The starting design was an 83-residue helical minibinder, modelled with its first and third helices lying against the strands of its target, 30S ribosomal protein S17 (annotated as chloroplastic) from Katanobacteria.

Target sequence: MSRKKLKGTIKRVSGKNTVGVEVVRVYHHPRYRKRILTSKVYLAHIEGADAVVGMHATIEESRPISKRKRWLVLELNGKPVGKLEKPPTVKKQVRKVSRRKKQ

Starting binder sequence: SELETRIFQQIVKTKNLIEEVLRKMDSGEASEEDLRRVIEARDMLKALEREYLEENEEPDEEIIELFEDMIMLLEDIIKDLQQ

Here is the predicted structure of the unmutated complex.
Amino acid sequence: MSRKKLKGTIKRVSGKNTVGVEVVRVYHHPRYRKRILTSKVYLAHIEGADAVVGMHATIEESRPISKRKRWLVLELNGKPVGKLEKPPTVKKQVRKVSRRKKQ
Amino acid sequence: SELETRIFQQIVKTKNLIEEVLRKMDSGEASEEDLRRVIEARDMLKALEREYLEENEEPDEEIIELFEDMIMLLEDIIKDLQQ
Repeated sequence: MSRKKLKGTIKRVSGKNTVGVEVVRVYHHPRYRKRILTSKVYLAHIEGADAVVGMHATIEESRPISKRKRWLVLELNGKPVGKLEKPPTVKKQVRKVSRRKKQ
Repeated sequence: SELETRIFQQIVKTKNLIEEVLRKMDSGEASEEDLRRVIEARDMLKALEREYLEENEEPDEEIIELFEDMIMLLEDIIKDLQQ
């Protein structure tokens, strides 16, 4: 089961573990044949990182964390956030950029 | 990535500029400075799009679509302001 992911920008920090992520879209209006700018703010849960307004965020749809919070922040400014995982997950990442050859 | 962070920061700045300029156009308050700001934003998005394409062999089509849609919206506004 794949979960929907959206990319946007931190618009506000609403609480210790809650952020609003603004996702911008431009739609072509089918009737008027013109472009319409729109955005939507998604309430997302964040753990293990401090967000600042203006940061780029990637969010993923999840089971409701609270009544209105159905998104998790996966990344801030391209860096993963969230709870640490056990080493087996890390071994998959050994193939990336050869940690030994970090340059 | 750092480039994607720069891209989305610029997209939000440009969204805010577009909303401001459209509001000014509706009230008859848009100025020559507003035209310069919109032209500059369009050029900045074009430059960022080139950089994104140069860095990525398989770029995210949704990001490219967002670039092109926003650039075209800015070009529409420029035409309206120049009349």

Along helix 1, binder E4 formed a salt bridge with target K7, T5 rested against target H56 and N77, F8 lay against target K7 and H56, and Q9 hydrogen-bonded to the backbone of target G54. Binder I11, V12 and I18 met target V24, T9 and L37, respectively, while K15 lay along target V24 and L37 and paired with target E22. On helix 3, binder D69 touched target V26, and M72, L73 and D76 gathered around target R35, with D76 forming a salt bridge.

All structures and binding effects described here were predicted computationally, not measured. Each mutant was made from the best design up to that point, called the parent.

Upon the changes E19W and M72A, the complex was predicted to form more readily. Binder E19, on helix 1, had only grazed target L37, whereas the tryptophan hydrogen-bonded to that residue's backbone and lay against target T38. On helix 3, the smaller A72 still touched target R35. Elsewhere, binder E4 traded its salt bridge to target K7 for contact with target H56, which T5 no longer reached, and binder I63 met target K7. An indole offers both a broad surface and a hydrogen-bond donor, a plausible source of the gain, though neither change was tested alone. Both were kept.

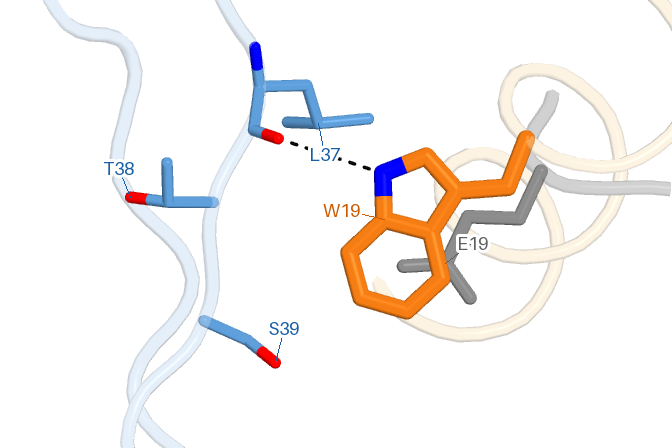
E19W beside target L37, T38 and S39, with the old side chain in gray, the new one in orange and target residues in blue. Only one of the repeated predictions is pictured each time, with dashes for its possible hydrogen bonds; only those that persist from model to model count as bonds in the text.

Introduced into this new parent, Q9K gave a lower predicted affinity. The glutamine on helix 1 had hydrogen-bonded to the backbone of target G54, and the lysine mutant could not be placed reliably on the target. A neutral amide may suit that spot better than a longer, positively charged side chain. Q9 stayed.

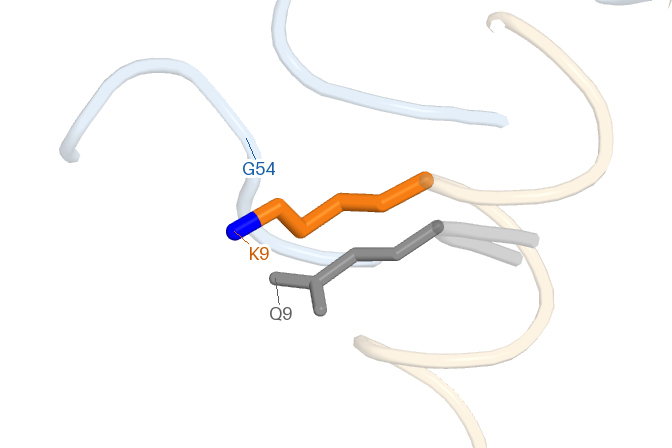
Q9K shown with target G54.

As for F8Y with K15R, the binder was predicted to end up binding far worse. In the parent, F8 had covered target K7, G8 and H56, and K15 had bridged to target E22 while touching target V24 and L37. The mutant had no dependable binding arrangement. Although both helix 1 changes were conservative, an added hydroxyl or a broader charged group might have been hard to accommodate. Their effects could not be separated, and both were dropped.

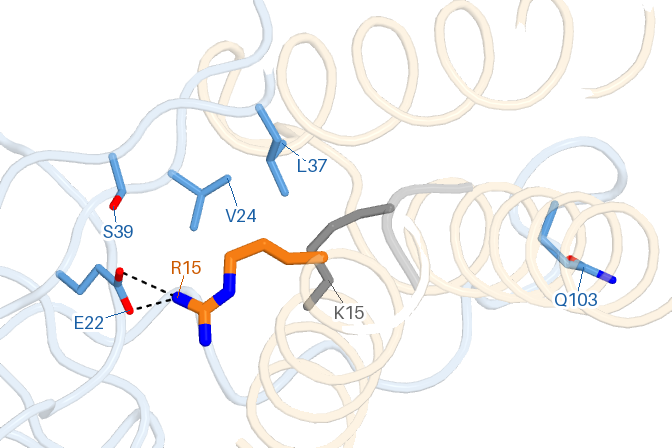
K15R among target residues including E22, V24, L37 and S39.

With M70G, the complex was expected to form far less readily. The helix 3 methionine had leaned on target L37 in the parent, and without it the binder's position became uncertain. Glycine removes the hydrophobic side chain and also tends to destabilize helices, so both the contact and the fold may have suffered. M70 was retained.

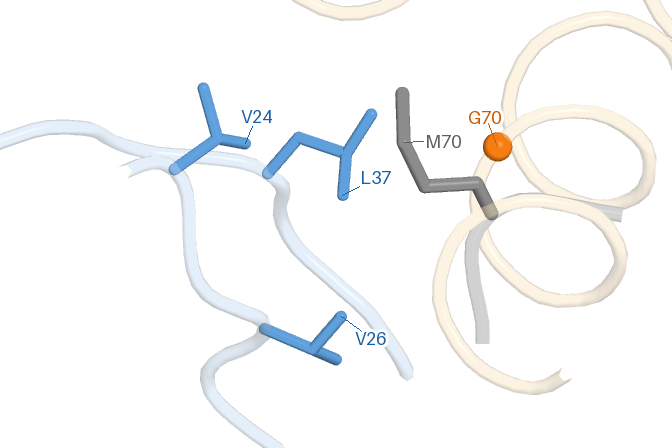
M70G with target V24, V26 and L37.

Placed in helix 3, F67L improved the predicted affinity and was carried forward. Neither phenylalanine nor leucine made lasting contact with the target, and the only difference at the interface was that binder I63 no longer rested on target K7. The contacts did not explain the gain.

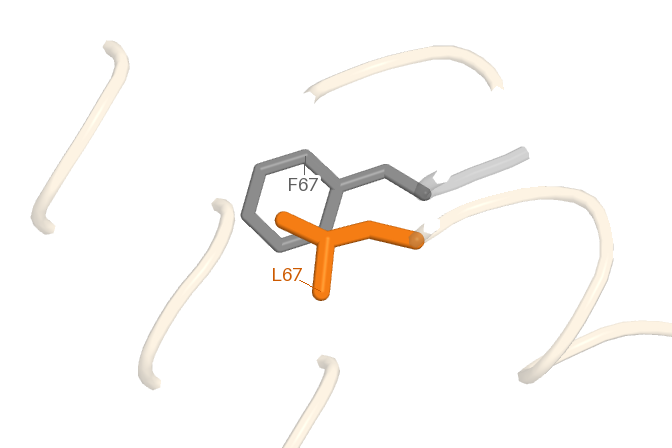
F67L, with no target residue near enough to be drawn.

For T5V, D26E and E33R together, the binder ended up with better predicted binding. At position 5, valine kept the contact with target N77 but gave up the hydrogen bond that threonine had made to it in the parent. Binder positions 26 and 33, on helices 1 and 2, had no regular target partner before or after. Meanwhile binder E4 regained its salt bridge with target K7, and L66 settled against target V24 and R25. Binder S1 lost a backbone hydrogen bond to target N77, and L73 lost contact with target L37. A small shift in seating may have helped, but no single change could be credited. All three entered the parent.

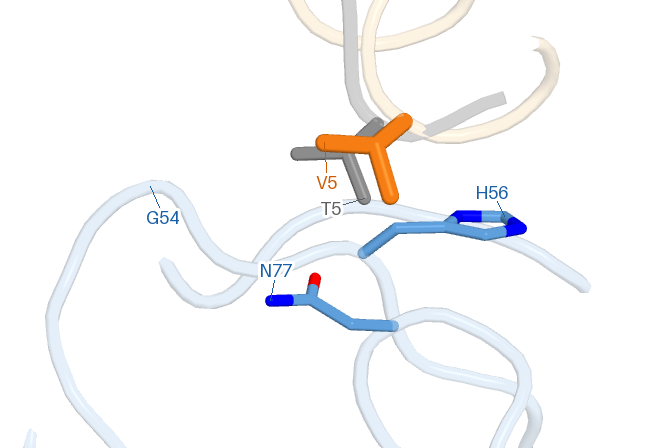
T5V near target G54, H56 and N77.

After E61K and I63T, both on helix 3, the complex was computed to form more readily. Position 61 held no persistent contact with the target in either form, and T63 only brushed target K7, as isoleucine had in the parent. The contacts therefore offered no explanation. Both changes were carried forward.

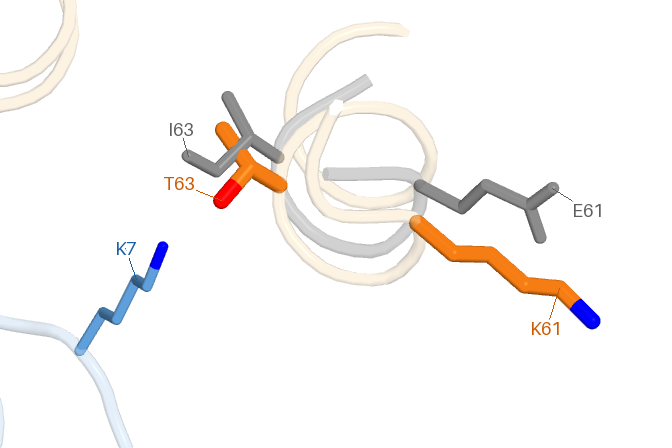
I63T and E61K shown with target K7.

Introduced together, V5L and K15R severely compromised the predicted affinity. Leucine touched target N77 as valine had. Arginine preserved the lysine's salt bridge to target E22 and its contact with target L37, added a hydrogen bond to target S39, and no longer had the lysine's close approach to the like charge of target K11. That looked favorable locally, but binder E4 lost a hydrogen bond to target H56 and F8 lost contact with target G8. One or both larger side chains may have unsettled the start of helix 1. Neither was kept.

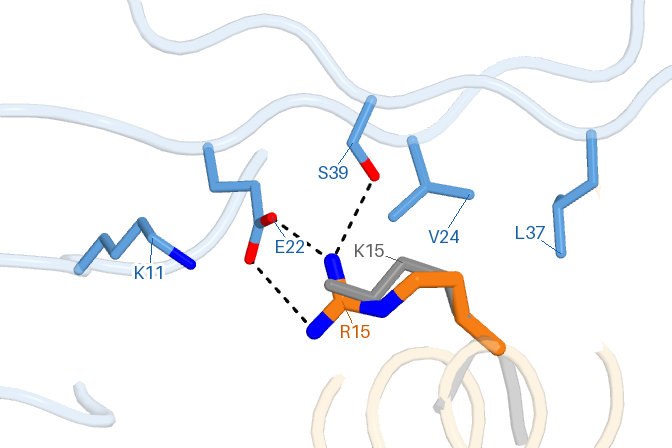
K15R surrounded by target K11, E22, V24, L37 and S39.

As for L22Q with E62D, the binder was expected to bind about as well as before. Position 22 on helix 1 had no stable target contact either way, and shortening the acid at position 62 on helix 3 removed only a glancing touch on target K5. The parent was unchanged.

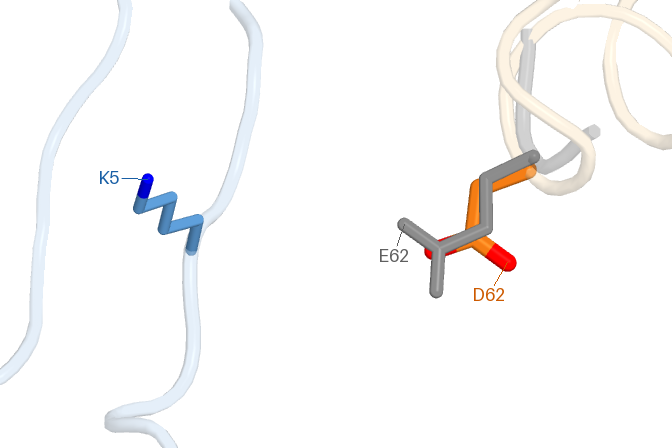
E62D shown with target K5.

Upon K15H, L66F and D69W, the complex was predicted to form less readily. The binder also sat differently. H15 lacked the lysine's salt bridge to target E22, instead touching target I36 and hydrogen-bonding to target T38 and the backbone of target L37. On helix 3, position 66 moved from target V24 and R25 to target R25, V26 and Y27. Binder D69 had touched target V26 and hydrogen-bonded to target H28, whereas W69 lay against target R25 and T38. The new aromatic contacts apparently did not make up for the polar pairings lost, and the mutant was set aside.

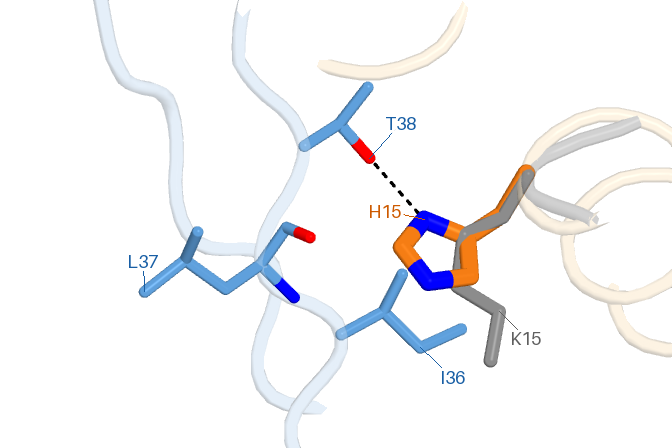
K15H with target I36, L37 and T38, the old binder overlaid on the new pose.

Brought into the binder as a pair, K15R and D60Y weakened the predicted affinity. Arginine again held target E22 and L37 and reached target S39, and again binder F8 lost contact with target G8. In the loop before helix 3, D60 had formed a salt bridge with target K7, which tyrosine replaced with an uncharged contact. Either loss could have contributed, and both changes were discarded.

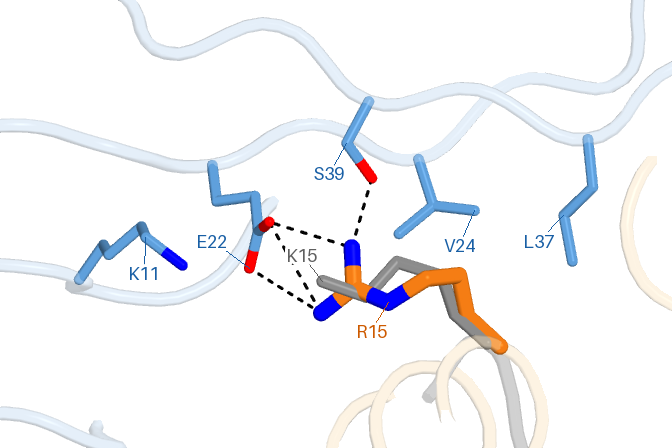
K15R alongside target K11, E22, V24, L37 and S39.

With K15W alone, the binder ended up with far worse predicted binding. No trustworthy placement on the target emerged. Tryptophan cannot reproduce the salt bridge to target E22, and its rigid ring may not fit where the slender lysine passed target L37. Together with the arginine and histidine mutants, this suggested that both charge and shape mattered here, so that lysine suited the site despite nearby target K11. K15 stayed.

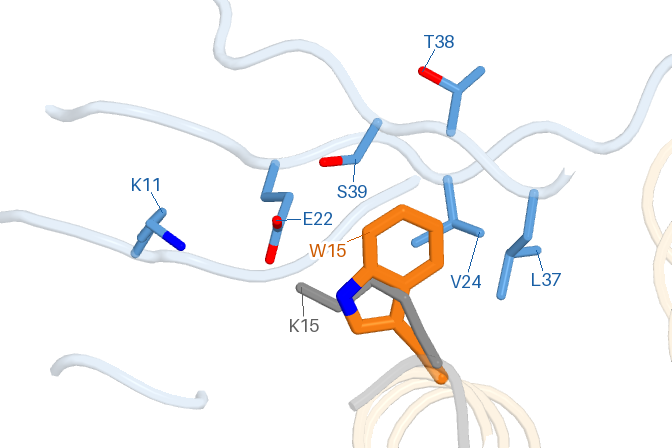
K15W with target K11, E22, V24, L37, T38 and S39.

Following D43N and K79R, the complex was predicted to form about as readily as before. One change neutralized an acid on helix 2 and the other kept a positive charge on helix 3, but neither position consistently engaged the target. They were not adopted.

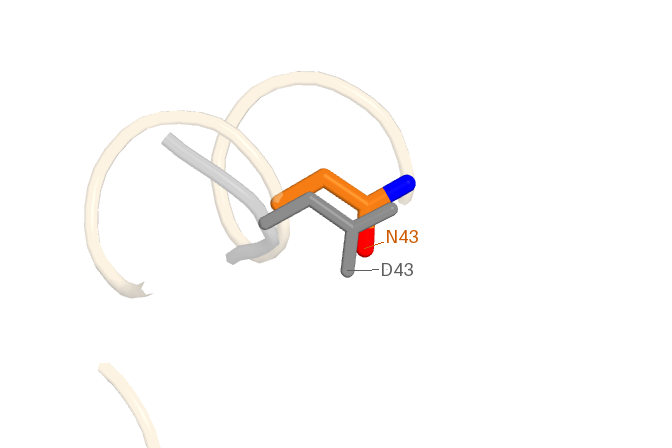
D43N, with no target residue close enough to show.

Combined instead with E62D, D43N gave a predicted affinity that was roughly conserved. N43 again had no lasting target partner, and D62 again lost the faint contact with target K5, which thus seemed to contribute little. The parent stood.

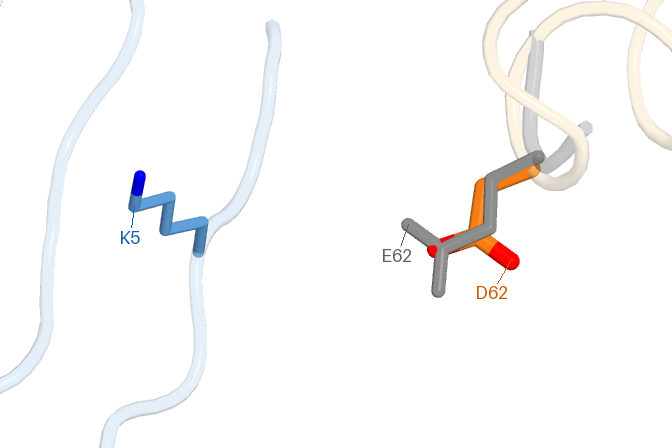
E62D and target K5 in close-up.

As for K46R, the binder was modelled as binding about as well as the parent. This exchange of one basic residue for another on helix 2 neither made nor broke a sustained target contact, and it was not kept.

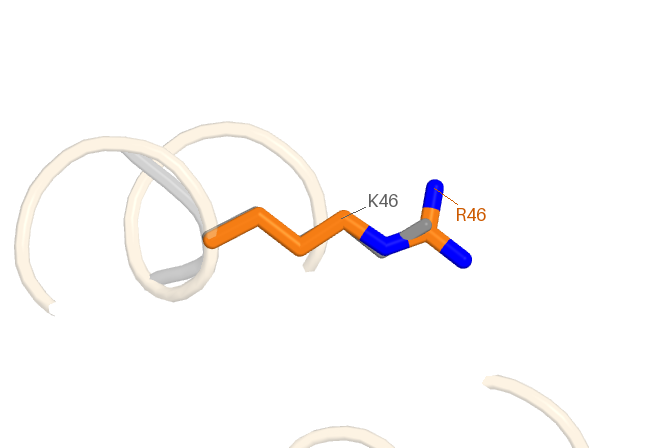
K46R, with no target residue within drawing range.

Upon F8V and D69N, the complex was expected to form far less readily. The parent's F8 had spanned target K7, G8 and H56, and its D69 had met target V26 and H28, but the mutant's position was too uncertain to assign contacts. Valine lacks the ring's reach and asparagine lacks the acid's charge, so either helix could have lost its hold. Both changes were dropped.

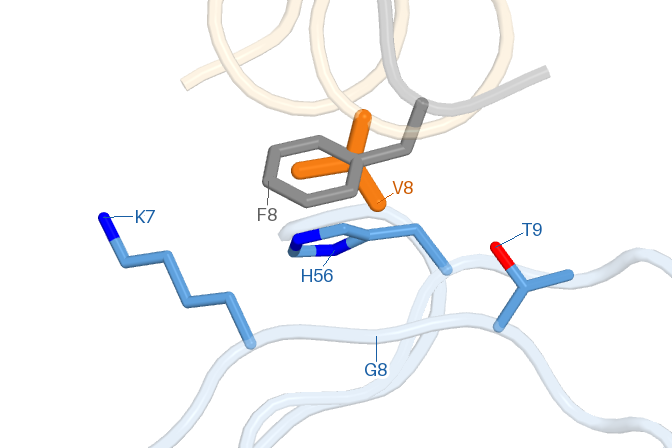
F8V facing target K7, G8, T9 and H56.

Introduced into the parent, S1A and F8A sharply reduced the predicted affinity. The binder's first residue merely shifted a marginal contact from target G78 to target N77. A8 still touched target H56 but no longer reached target K7 or G8, and binder E4 lost both its salt bridge to target K7 and its hydrogen bond to target H56. Removal of the ring seemed the likelier cause, though it was not tested alone. Neither change was retained.

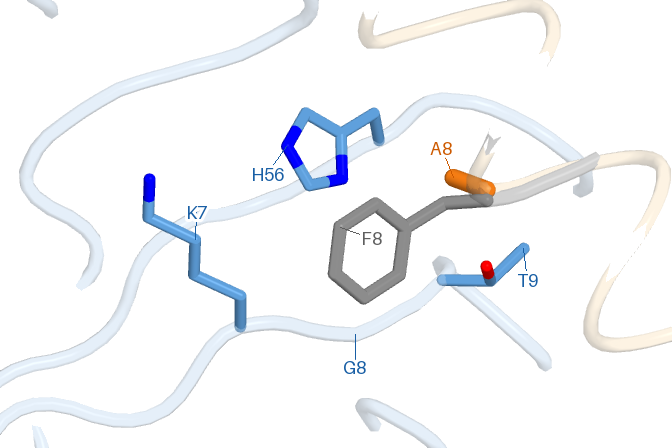
F8A with target K7, G8, T9 and H56.

With E49L, E57P and K79R, the binder was predicted to bind about as well as before. These positions, in helix 2, the following loop and helix 3, made no enduring target contact in either form. Binder E4 lost its hydrogen bond to target H56, suggesting that this bond by itself was dispensable. The parent was kept.

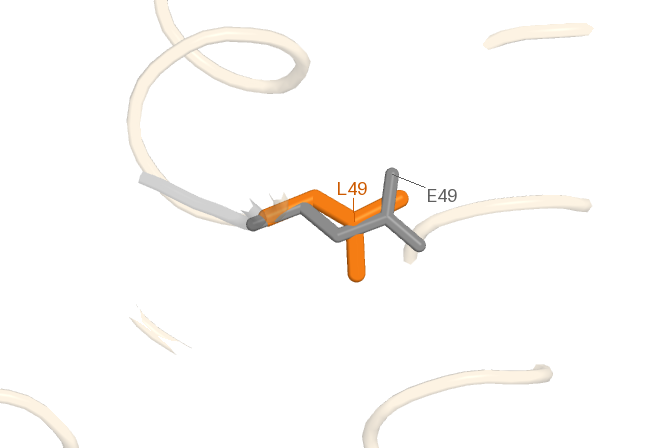
E49L, with no target residue near enough to appear.

The best design overall carried T5V, E19W, D26E, E33R, E61K, I63T, F67L and M72A. It was predicted to bind far better than the starting design, and its interface was modelled with confidence.

Final binder sequence: SELEVRIFQQIVKTKNLIWEVLRKMESGEASERDLRRVIEARDMLKALEREYLEENEEPDKETIELLEDMIALLEDIIKDLQQ

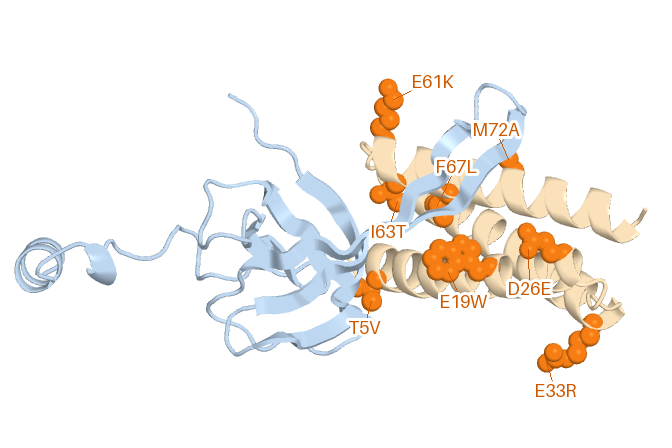
The whole final complex, with the target in pale blue, the binder in pale orange and side chains that differ from the start as orange spheres.

Against this target, the predictions favored a helix 1 with phenylalanine at position 8 over target K7, G8 and H56, glutamine rather than lysine at 9, and lysine at 15 to pair with target E22. Tryptophan at 19, gained together with alanine at 72, added contact with target T38 and the backbone of target L37. Aliphatic side chains at binder positions 5, 11, 12 and 18, and at 66, 72 and 73 on helix 3, supplied the surrounding packing. Acids complemented the target's basic surface, with binder E4 and D60 at target K7 and binder D76 at target R35, while binder D69 hydrogen-bonded to target H28. The predictions disfavored glycine in place of binder M70 and every mutant that replaced F8 or K15, even conservatively, although of those replacements only K15W was tested alone. Changes away from the interface were often neutral, but leucine at 67 was favored for reasons the contacts did not reveal.